Mutating a minibinder against a plant hydrolase domain

The target is an AB hydrolase-1 domain-containing protein from asterids.

Target sequence: MENIQHKYVEVRGLKLHVAEIETGPAVVFLHGFPEIWYSWRHQMIALSTAGFRAIAPDYRGYGLSEMPPEPEKTTFRDLIDDLLAILDSFGIPKVFSKFTA

Starting minibinder: EKRKVIFILFSDDGVYVYFGSKEIYSSSDSSRKPVEFSLKQLLDLIKKLGGKNDFEIVFIFRATDDTIDLLKELAEYFFEILSQ

This is the structural model for those sequences.
Amino acid sequence: MENIQHKYVEVRGLKLHVAEIETGPAVVFLHGFPEIWYSWRHQMIALSTAGFRAIAPDYRGYGLSEMPPEPEKTTFRDLIDDLLAILDSFGIPKVFSKFTA
Amino acid sequence: EKRKVIFILFSDDGVYVYFGSKEIYSSSDSSRKPVEFSLKQLLDLIKKLGGKNDFEIVFIFRATDDTIDLLKELAEYFFEILSQ
């Protein structure tokens, strides 16, 4: 698990965890339910060895991310909005910001 | 001009690749196995689809039979947002 960095992004009142290996073109790993970023650990390393930036966020209420106040009310829209904010925070193409305003 | 965004879905019944909303690869030929793929197969697939500099971003999902249609909808949604 060398070189896997752990970062936190404040998104709509929640501190969300992101596992990352820099640098290169971005590859984003989106875990299933009830998985967490750790499910992607081997794939992240393999892609980084090939020169790709590997990014694996934990959804709100999963892994090292904060639990929202009412986790049962989380929607897929919430997860999409979180992801877009994370990508924006990581400087992944400004085209995302044109659609998140 | 369209951005090069790729979605790769891993499920029990295979691996599916989308360029935007268009399915451009399916491994349904390996029809009866757990969702398993080697790290080499993943790298080969990404290289085949355009090399490390030919696309802006790749999304990789893990899916089950229960959620595969929903994940395909999410991939289409992200493509519209990310490709503009």

Every structure and binding effect here is a computed estimate, and none has been measured.

Trial 1. Is Arg3Tyr/Gly50Tyr/Phe79Ala predicted to impair binding of the starting design?

Result: No, predicted binding improves, and this becomes the working design. In the binder's opening loop, Arg3 has no steady contact, whereas Tyr3 rests against target Phe96, a favorable aromatic pairing. Positions 50, in the first helix, and 79, in the second, make no steady contact before or after. The new ring at position 3 may help, but the mutations are not tested separately.

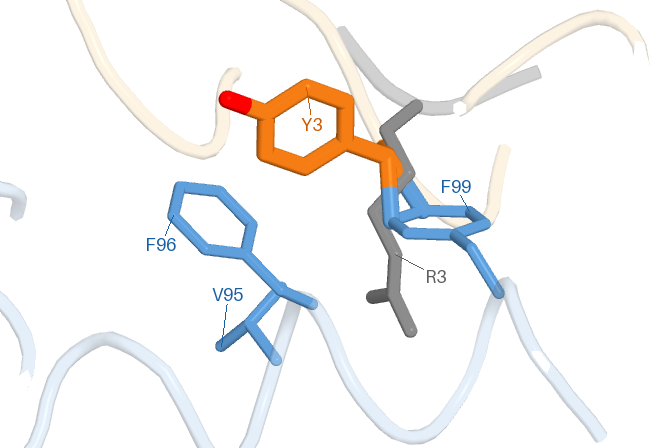
Arg3Tyr near target Val95, Phe96 and Phe99, with the old side chain gray, the new one orange and target residues blue. Throughout, dashed lines are the polar contacts of just the one model drawn; the text follows the consensus of the predictions, so the two can differ.

Trial 2. Should we expect Leu42Glu/Lys47Glu/Leu74Lys to hurt or help binding?

Result: It hurts badly in the prediction, leaving no reliable pose. In the binder's first helix, Leu42 grazes target Leu47 and Lys47 lies against target Phe52. In the second, Leu74 meets target Ile80 and Leu83. Placing new charges beside these oily residues is plausibly costly.

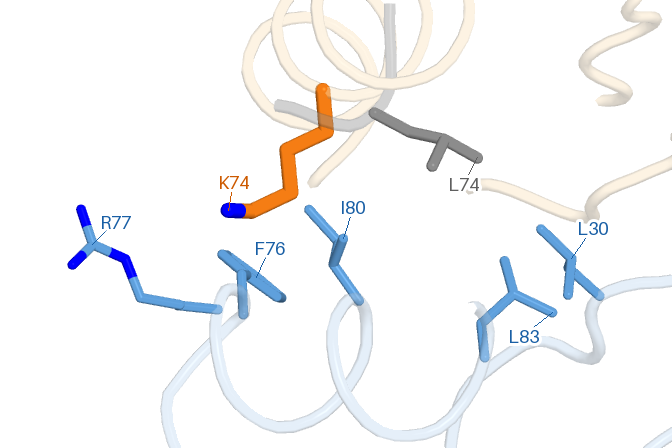
Leu74Lys, laid onto the earlier pose, near target Phe76, Ile80 and Leu83.

Trial 3. Is predicted binding enhanced by Glu56Ser/Ile60Val?

Result: Yes, it is enhanced, and both mutations are carried forward. Binder loop residue Glu56 only brushes target Ala26 and Val95, and Ser56 has no steady contact. On the binder's fourth strand, Val60 gives up target Val27 but keeps Phe29, Trp40 and the backbone hydrogen bonds to Val28 and Leu30. The strand pairing survives, though these contacts do not explain the gain.

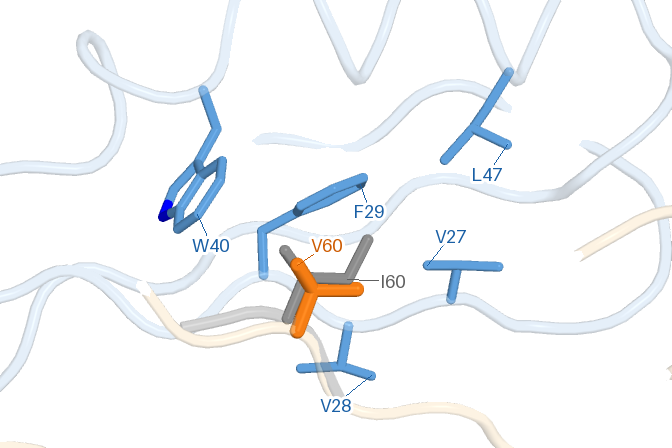
Ile60Val near target Val27, Phe29 and Trp40.

Trial 4. Would Phe59Ile/Phe78Trp bind more weakly or more strongly than the working design?

Result: More weakly, the prediction suggests, with a shifted pose. On the fourth strand, binder Phe59 spans target Val28, Leu30, Leu83 and Leu87, while Ile59 reaches only Leu30. In the second helix, Trp78 trades target Leu84 and Phe96 for Ile80 and Leu83. Isoleucine may be too small to bridge the target's strand and helix, though either mutation could be responsible.

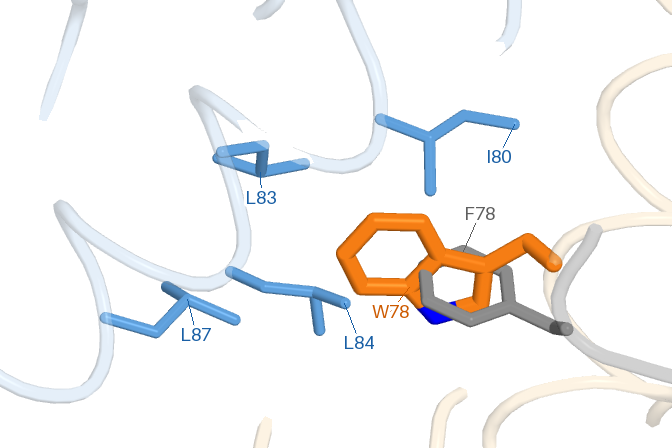
Phe78Trp, with the old binder laid onto the new pose, near target Ile80, Leu83 and Leu84.

Trial 5. Does Phe19Leu/Thr67Asn/Phe78Leu make the modelled binder stick better?

Result: No, predicted binding worsens and the pose moves. Position 19, on the binder's second strand, has no steady contact either way. Loop residue Thr67 touches target Phe33, but Asn67 does not. Leu78, like tryptophan, swaps target Leu84 and Phe96 for Ile80 and Leu83, so new hydrophobic contacts need not make up for lost ones.

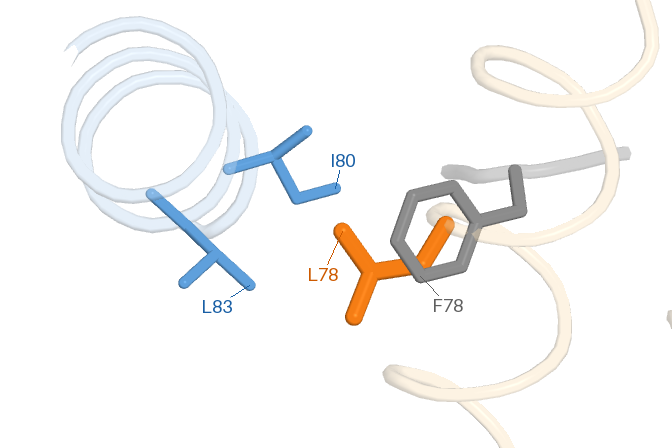
Phe78Leu, with the old binder laid onto the new pose, near target Ile80 and Leu83.

Trial 6. Does Glu1Met impair predicted binding?

Result: Yes, predicted binding is severely impaired. Neither residue at the binder's tip holds a steady contact. Yet the pose shifts, separating binder Asp66, Asp69 and Leu70 from target Phe33, Phe76 and Ile80, respectively. Local chemistry offers no explanation.

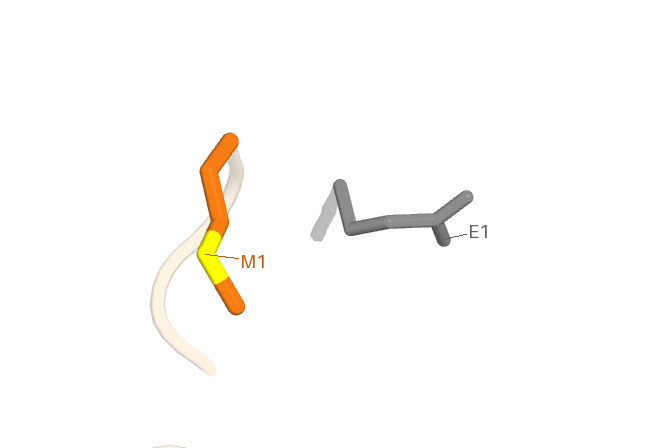
Glu1Met, with no target residue close enough to draw.

Trial 7. Is Leu70Glu expected to help or to hurt?

Result: It hurts predicted binding greatly. Leu70, in the binder's second helix, nestles against target Phe76 and Ile80, whereas Glu70 merely skims Phe76. The pose shifts, and a salt bridge gained between binder Arg62 and target Glu35 does not compensate. A carboxylate, which prefers water, probably suits this hydrophobic patch poorly.

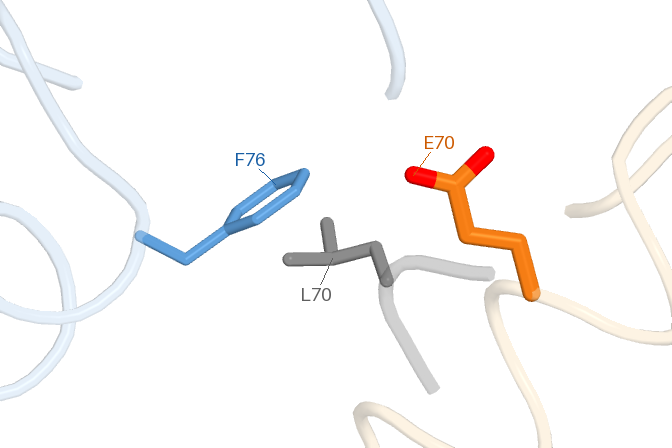
Leu70Glu, with the old binder laid onto the new pose, near target Phe76.

Trial 8. Does Lys2Tyr/Tyr77Ser enhance modelled binding?

Result: No, it is diminished. In the binder's opening loop, Tyr2 finds target Val95, where lysine has no steady partner. In the second helix, Ser77 hydrogen-bonds to target Arg77 but loses tyrosine's contact with target Leu84. An exposed hydrogen bond may be poor payment for a ring's packing, although the two effects cannot be separated.

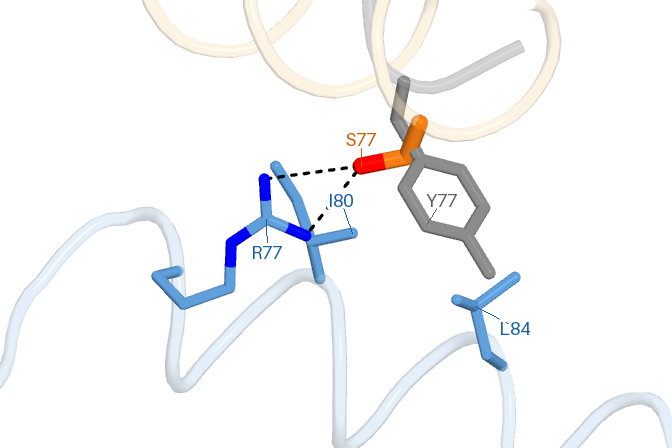
Tyr77Ser near target Arg77, Ile80 and Leu84.

Trial 9. Would Asp66Leu be a weaker or a stronger binder than the working design?

Result: Much weaker, by prediction. Binder loop residue Asp66 lies against target Phe33, but leucine, though oilier, makes no steady contact. Binder Asp69, Leu70 and Leu74 also lose contacts with the target's helix. Aspartate often steadies the turn into a helix, so its role here may be structural.

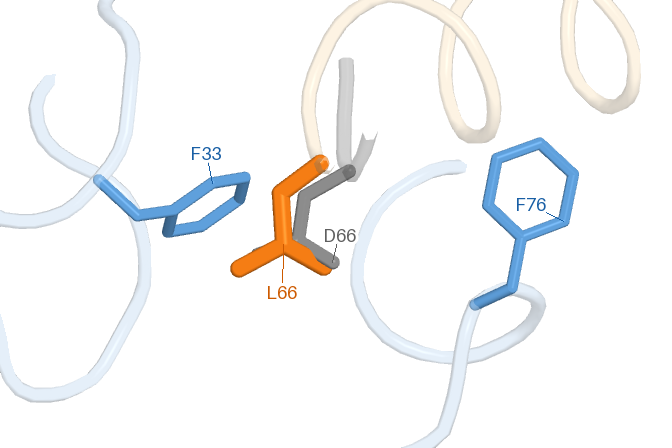
Asp66Leu near target Phe33 and Phe76.

Trial 10. Is Phe78Ile predicted to make the binder stick better?

Result: No, binding is expected to worsen. Binder Phe78 reaches from the second helix to target Leu84 and Phe96, while Ile78 holds neither. This lone mutation suggests that hydrophobicity is not enough. With tryptophan and leucine also appearing in poorer variants, phenylalanine's particular shape may matter.

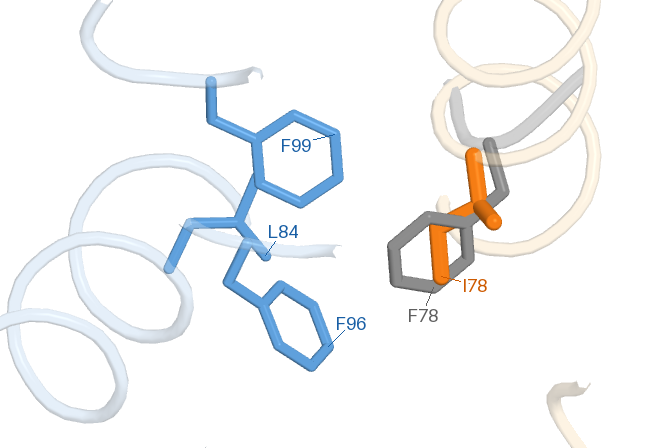
Phe78Ile near target Leu84, Phe96 and Phe99.

Trial 11. Should Lys4Tyr/Tyr77Phe be expected to impair binding?

Result: Yes, predicted binding falls sharply. On the binder's first strand, Tyr4 meets target Phe96 and Ser97, where lysine has no steady contact. Phe77 leaves target Leu84 for Arg77 and Ile80. The pose shifts, and binder Asp66, Asp69 and Leu70 lose contacts. Keeping a ring at 77 does not protect this variant, and which mutation matters is unclear.

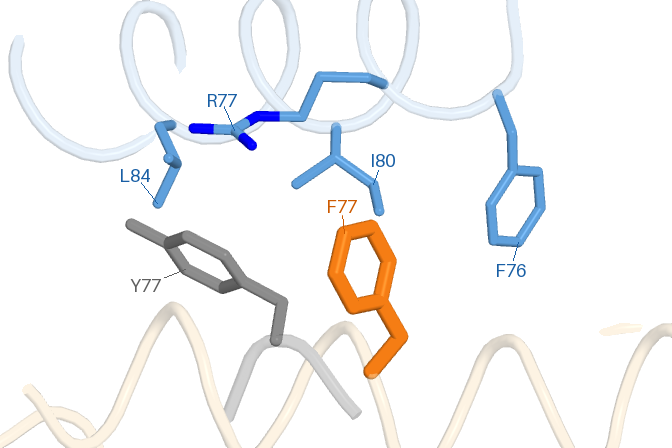
Tyr77Phe near target Arg77, Ile80 and Leu84.

Trial 12. Does Leu43Lys/Tyr77His hurt or help in the model?

Result: It hurts predicted binding considerably. In the binder's first helix, Lys43 keeps leucine's partners, target Ala46 and Leu47, and adds Ala50, but brings a charge to a nonpolar surface. His77 loses target Leu84 and finds no steady replacement. Either change could be the cause.

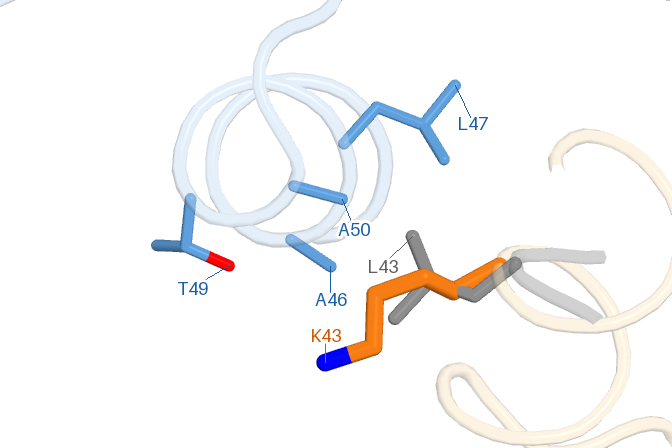
Leu43Lys near target Ala46, Leu47 and Ala50.

Trial 13. Is binding predicted to be enhanced by Tyr3Arg/Leu70Glu/Phe78Leu?

Result: No, it is drastically diminished, and no convincing pose emerges. The mutations replace binder side chains that touch target Val95 (Tyr3), Phe76 and Ile80 (Leu70), and Leu84 and Phe96 (Phe78). Leu70Glu is very damaging alone, so it could account for much of this.

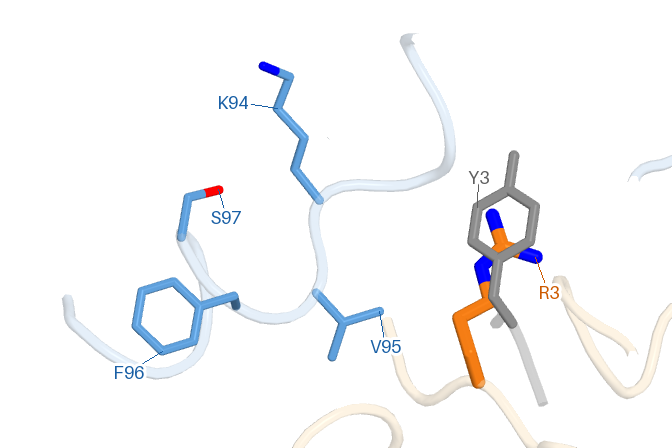
Tyr3Arg near target Lys94, Val95 and Phe96.

Trial 14. Would Ile57Val bind more weakly or more strongly than the working design?

Result: More strongly, according to the prediction, so it joins the working design. On the binder's fourth strand, Val57 keeps target Ala26, Val28 and Ile92 but releases Leu87. Binder Tyr3 now reaches that leucine, Glu1 touches target Lys94, and Lys2 forms a backbone hydrogen bond with target Val95. A few contacts elsewhere lapse, but trimming a methyl group may make room for the opening loop to settle.

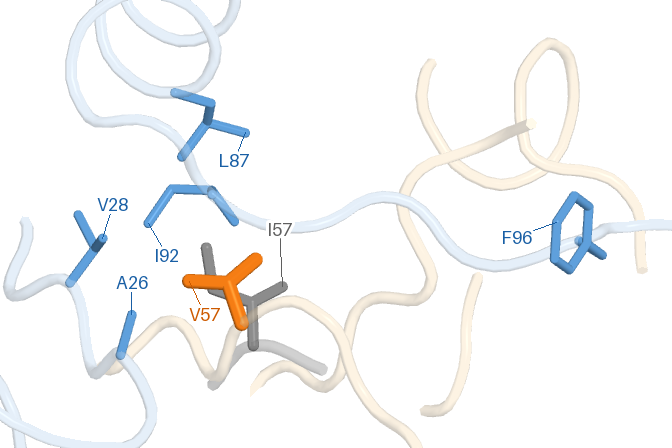
Ile57Val near target Ala26, Val28, Leu87 and Ile92.

Trial 15. Can we expect Phe59Trp/Phe78Ile to make the binder stick better?

Result: No, predicted binding is far worse. Binder Trp59 keeps target Leu30 and Leu87 and adds Leu83 and Leu84, but loses Val28 on the partner strand. Ile78 exchanges target Leu84 for Ile80. Phe78Ile already hurts alone in an earlier design, and the bulkier ring at 59 may fit poorly too.

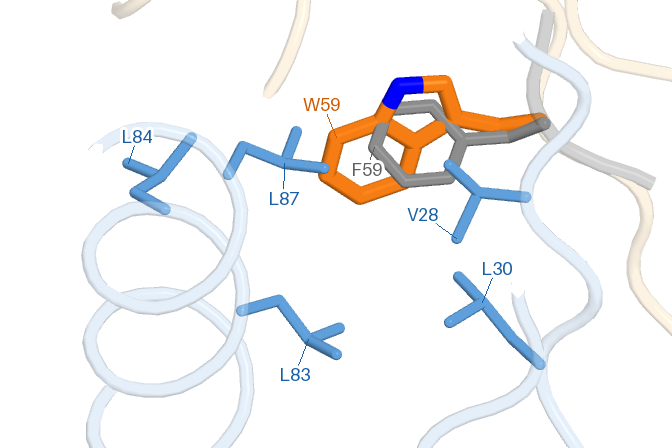
Phe59Trp near target Val28, Leu30, Leu83, Leu84 and Leu87.

Trial 16. Does Ser56Lys impair binding in the model?

Result: Yes, predicted binding suffers heavily. In the working design, binder loop residue Ser56 now hydrogen-bonds to the backbone of target Pro93. Lys56 loses that bond and leans on target Val95, while the opening loop's contacts gained in trial 14 disappear. Since glutamate also gives way to serine in an improved design, this corner probably favors a short side chain.

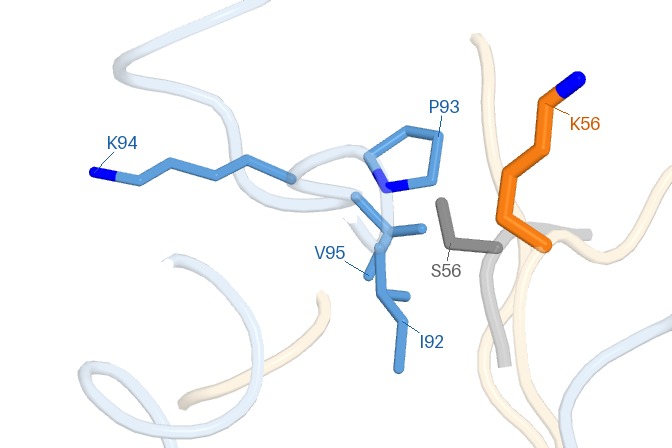
Ser56Lys near target Pro93, Lys94 and Val95.

Trial 17. Is Tyr50Val predicted to hurt or help?

Result: It is expected to hurt. Binder Tyr50, in the first helix, by now lies against target Pro25 and Phe52 and hydrogen-bonds to the backbone of Ala26. Val50 retains only Phe52. Tyrosine's reach and hydroxyl both seem useful, and valine offers neither.

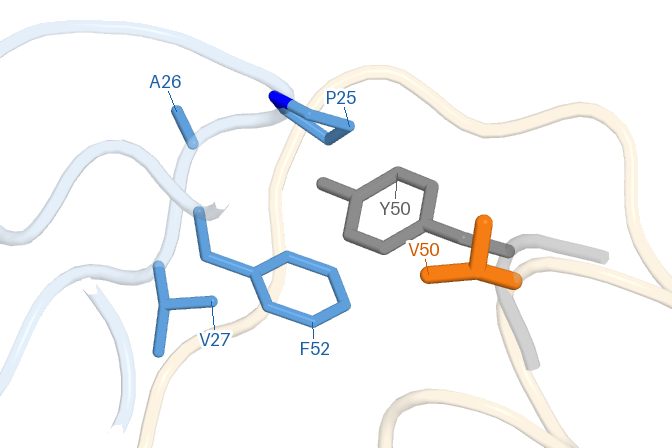
Tyr50Val near target Pro25, Ala26 and Phe52.

Trial 18. Does Ile46Trp/Val57Tyr/Leu74Phe enhance predicted binding?

Result: No, it drops steeply, with no dependable pose. Binder Ile46, in the first helix, fits against target Val27, Leu47 and Phe52; Val57 against Ala26, Val28 and Ile92; and Leu74 against Ile80 and Leu83. Enlarging all three may overcrowd the interface, but no single mutation can be blamed.

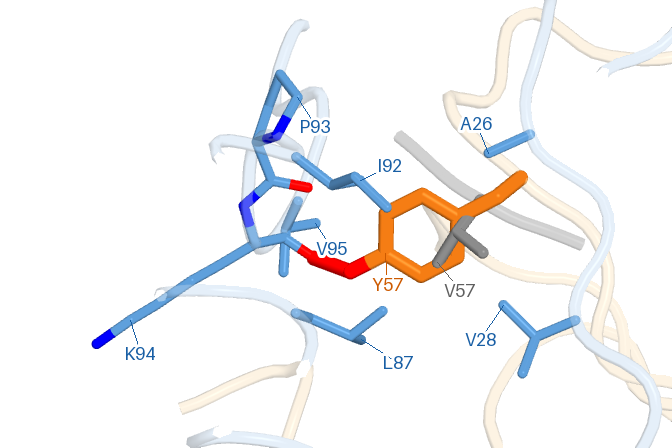
Val57Tyr near target Ala26, Val28 and Ile92.

Trial 19. Would Leu39Asp/Leu74Phe bind more weakly or more strongly than the working design?

Result: More strongly, the model suggests, and both mutations are kept. In the binder's first helix, Asp39 turns leucine's simple contact with target Gln43 into a hydrogen bond while still touching Ala46. Phe74 keeps target Ile80 and Leu83 and adds the aromatic Phe76. Either could supply the gain, and the collapse in trial 18 now seems more likely to stem from Trp46 or Tyr57.

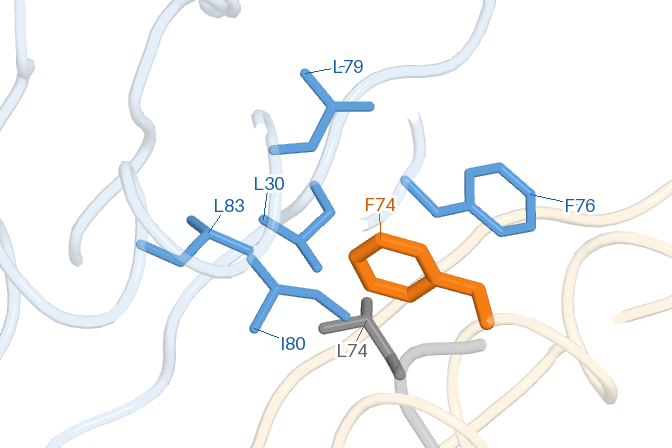
Leu74Phe near target Phe76, Ile80 and Leu83.

The best design combines the mutations of trials 1, 3, 14 and 19. It is predicted to bind far better than the start, with a confidently modelled interface.

Final sequence: EKYKVIFILFSDDGVYVYFGSKEIYSSSDSSRKPVEFSDKQLLDLIKKLYGKNDFSVVFVFRATDDTIDLLKEFAEYFAEILSQ

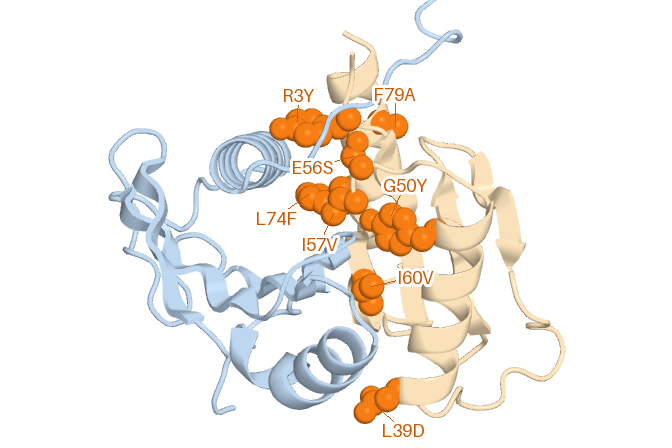
The final complex, with the target pale blue, the binder pale orange and side chains that differ from the start as orange spheres.

What, then, does this target want? The predictions favor a binder strand that pairs, through the backbones of Val58 and Val60, with target Ala26, Val28 and Leu30. Along it they favor compact valine at 57 and phenylalanine at 59, bridging to target Leu87.

Hydrophobic helix faces flank that strand. Binder Leu70, Phe74, Tyr77 and Phe78 cover the target helix bearing Phe76, Ile80, Leu83 and Leu84. Binder Leu43, Ile46 and Tyr50 gather around target Leu47 and Phe52, while Tyr3 in the opening loop lies against target Leu87 and Ile92. The favored polar groups have specific partners: binder Ser56 and Tyr50 bond to the target's backbone, and Asp39 to target Gln43.

The predictions disfavor glutamate at binder position 70, lysine at 56, valine at 50 and isoleucine at 78. They also disfavor leucine at 66 and methionine at 1, for less evident reasons. More tentatively, because the evidence comes from combined mutations, they warn against new charges on the hydrophobic helix faces, bulky rings at 46 and 57, and replacing Phe59 or Tyr77.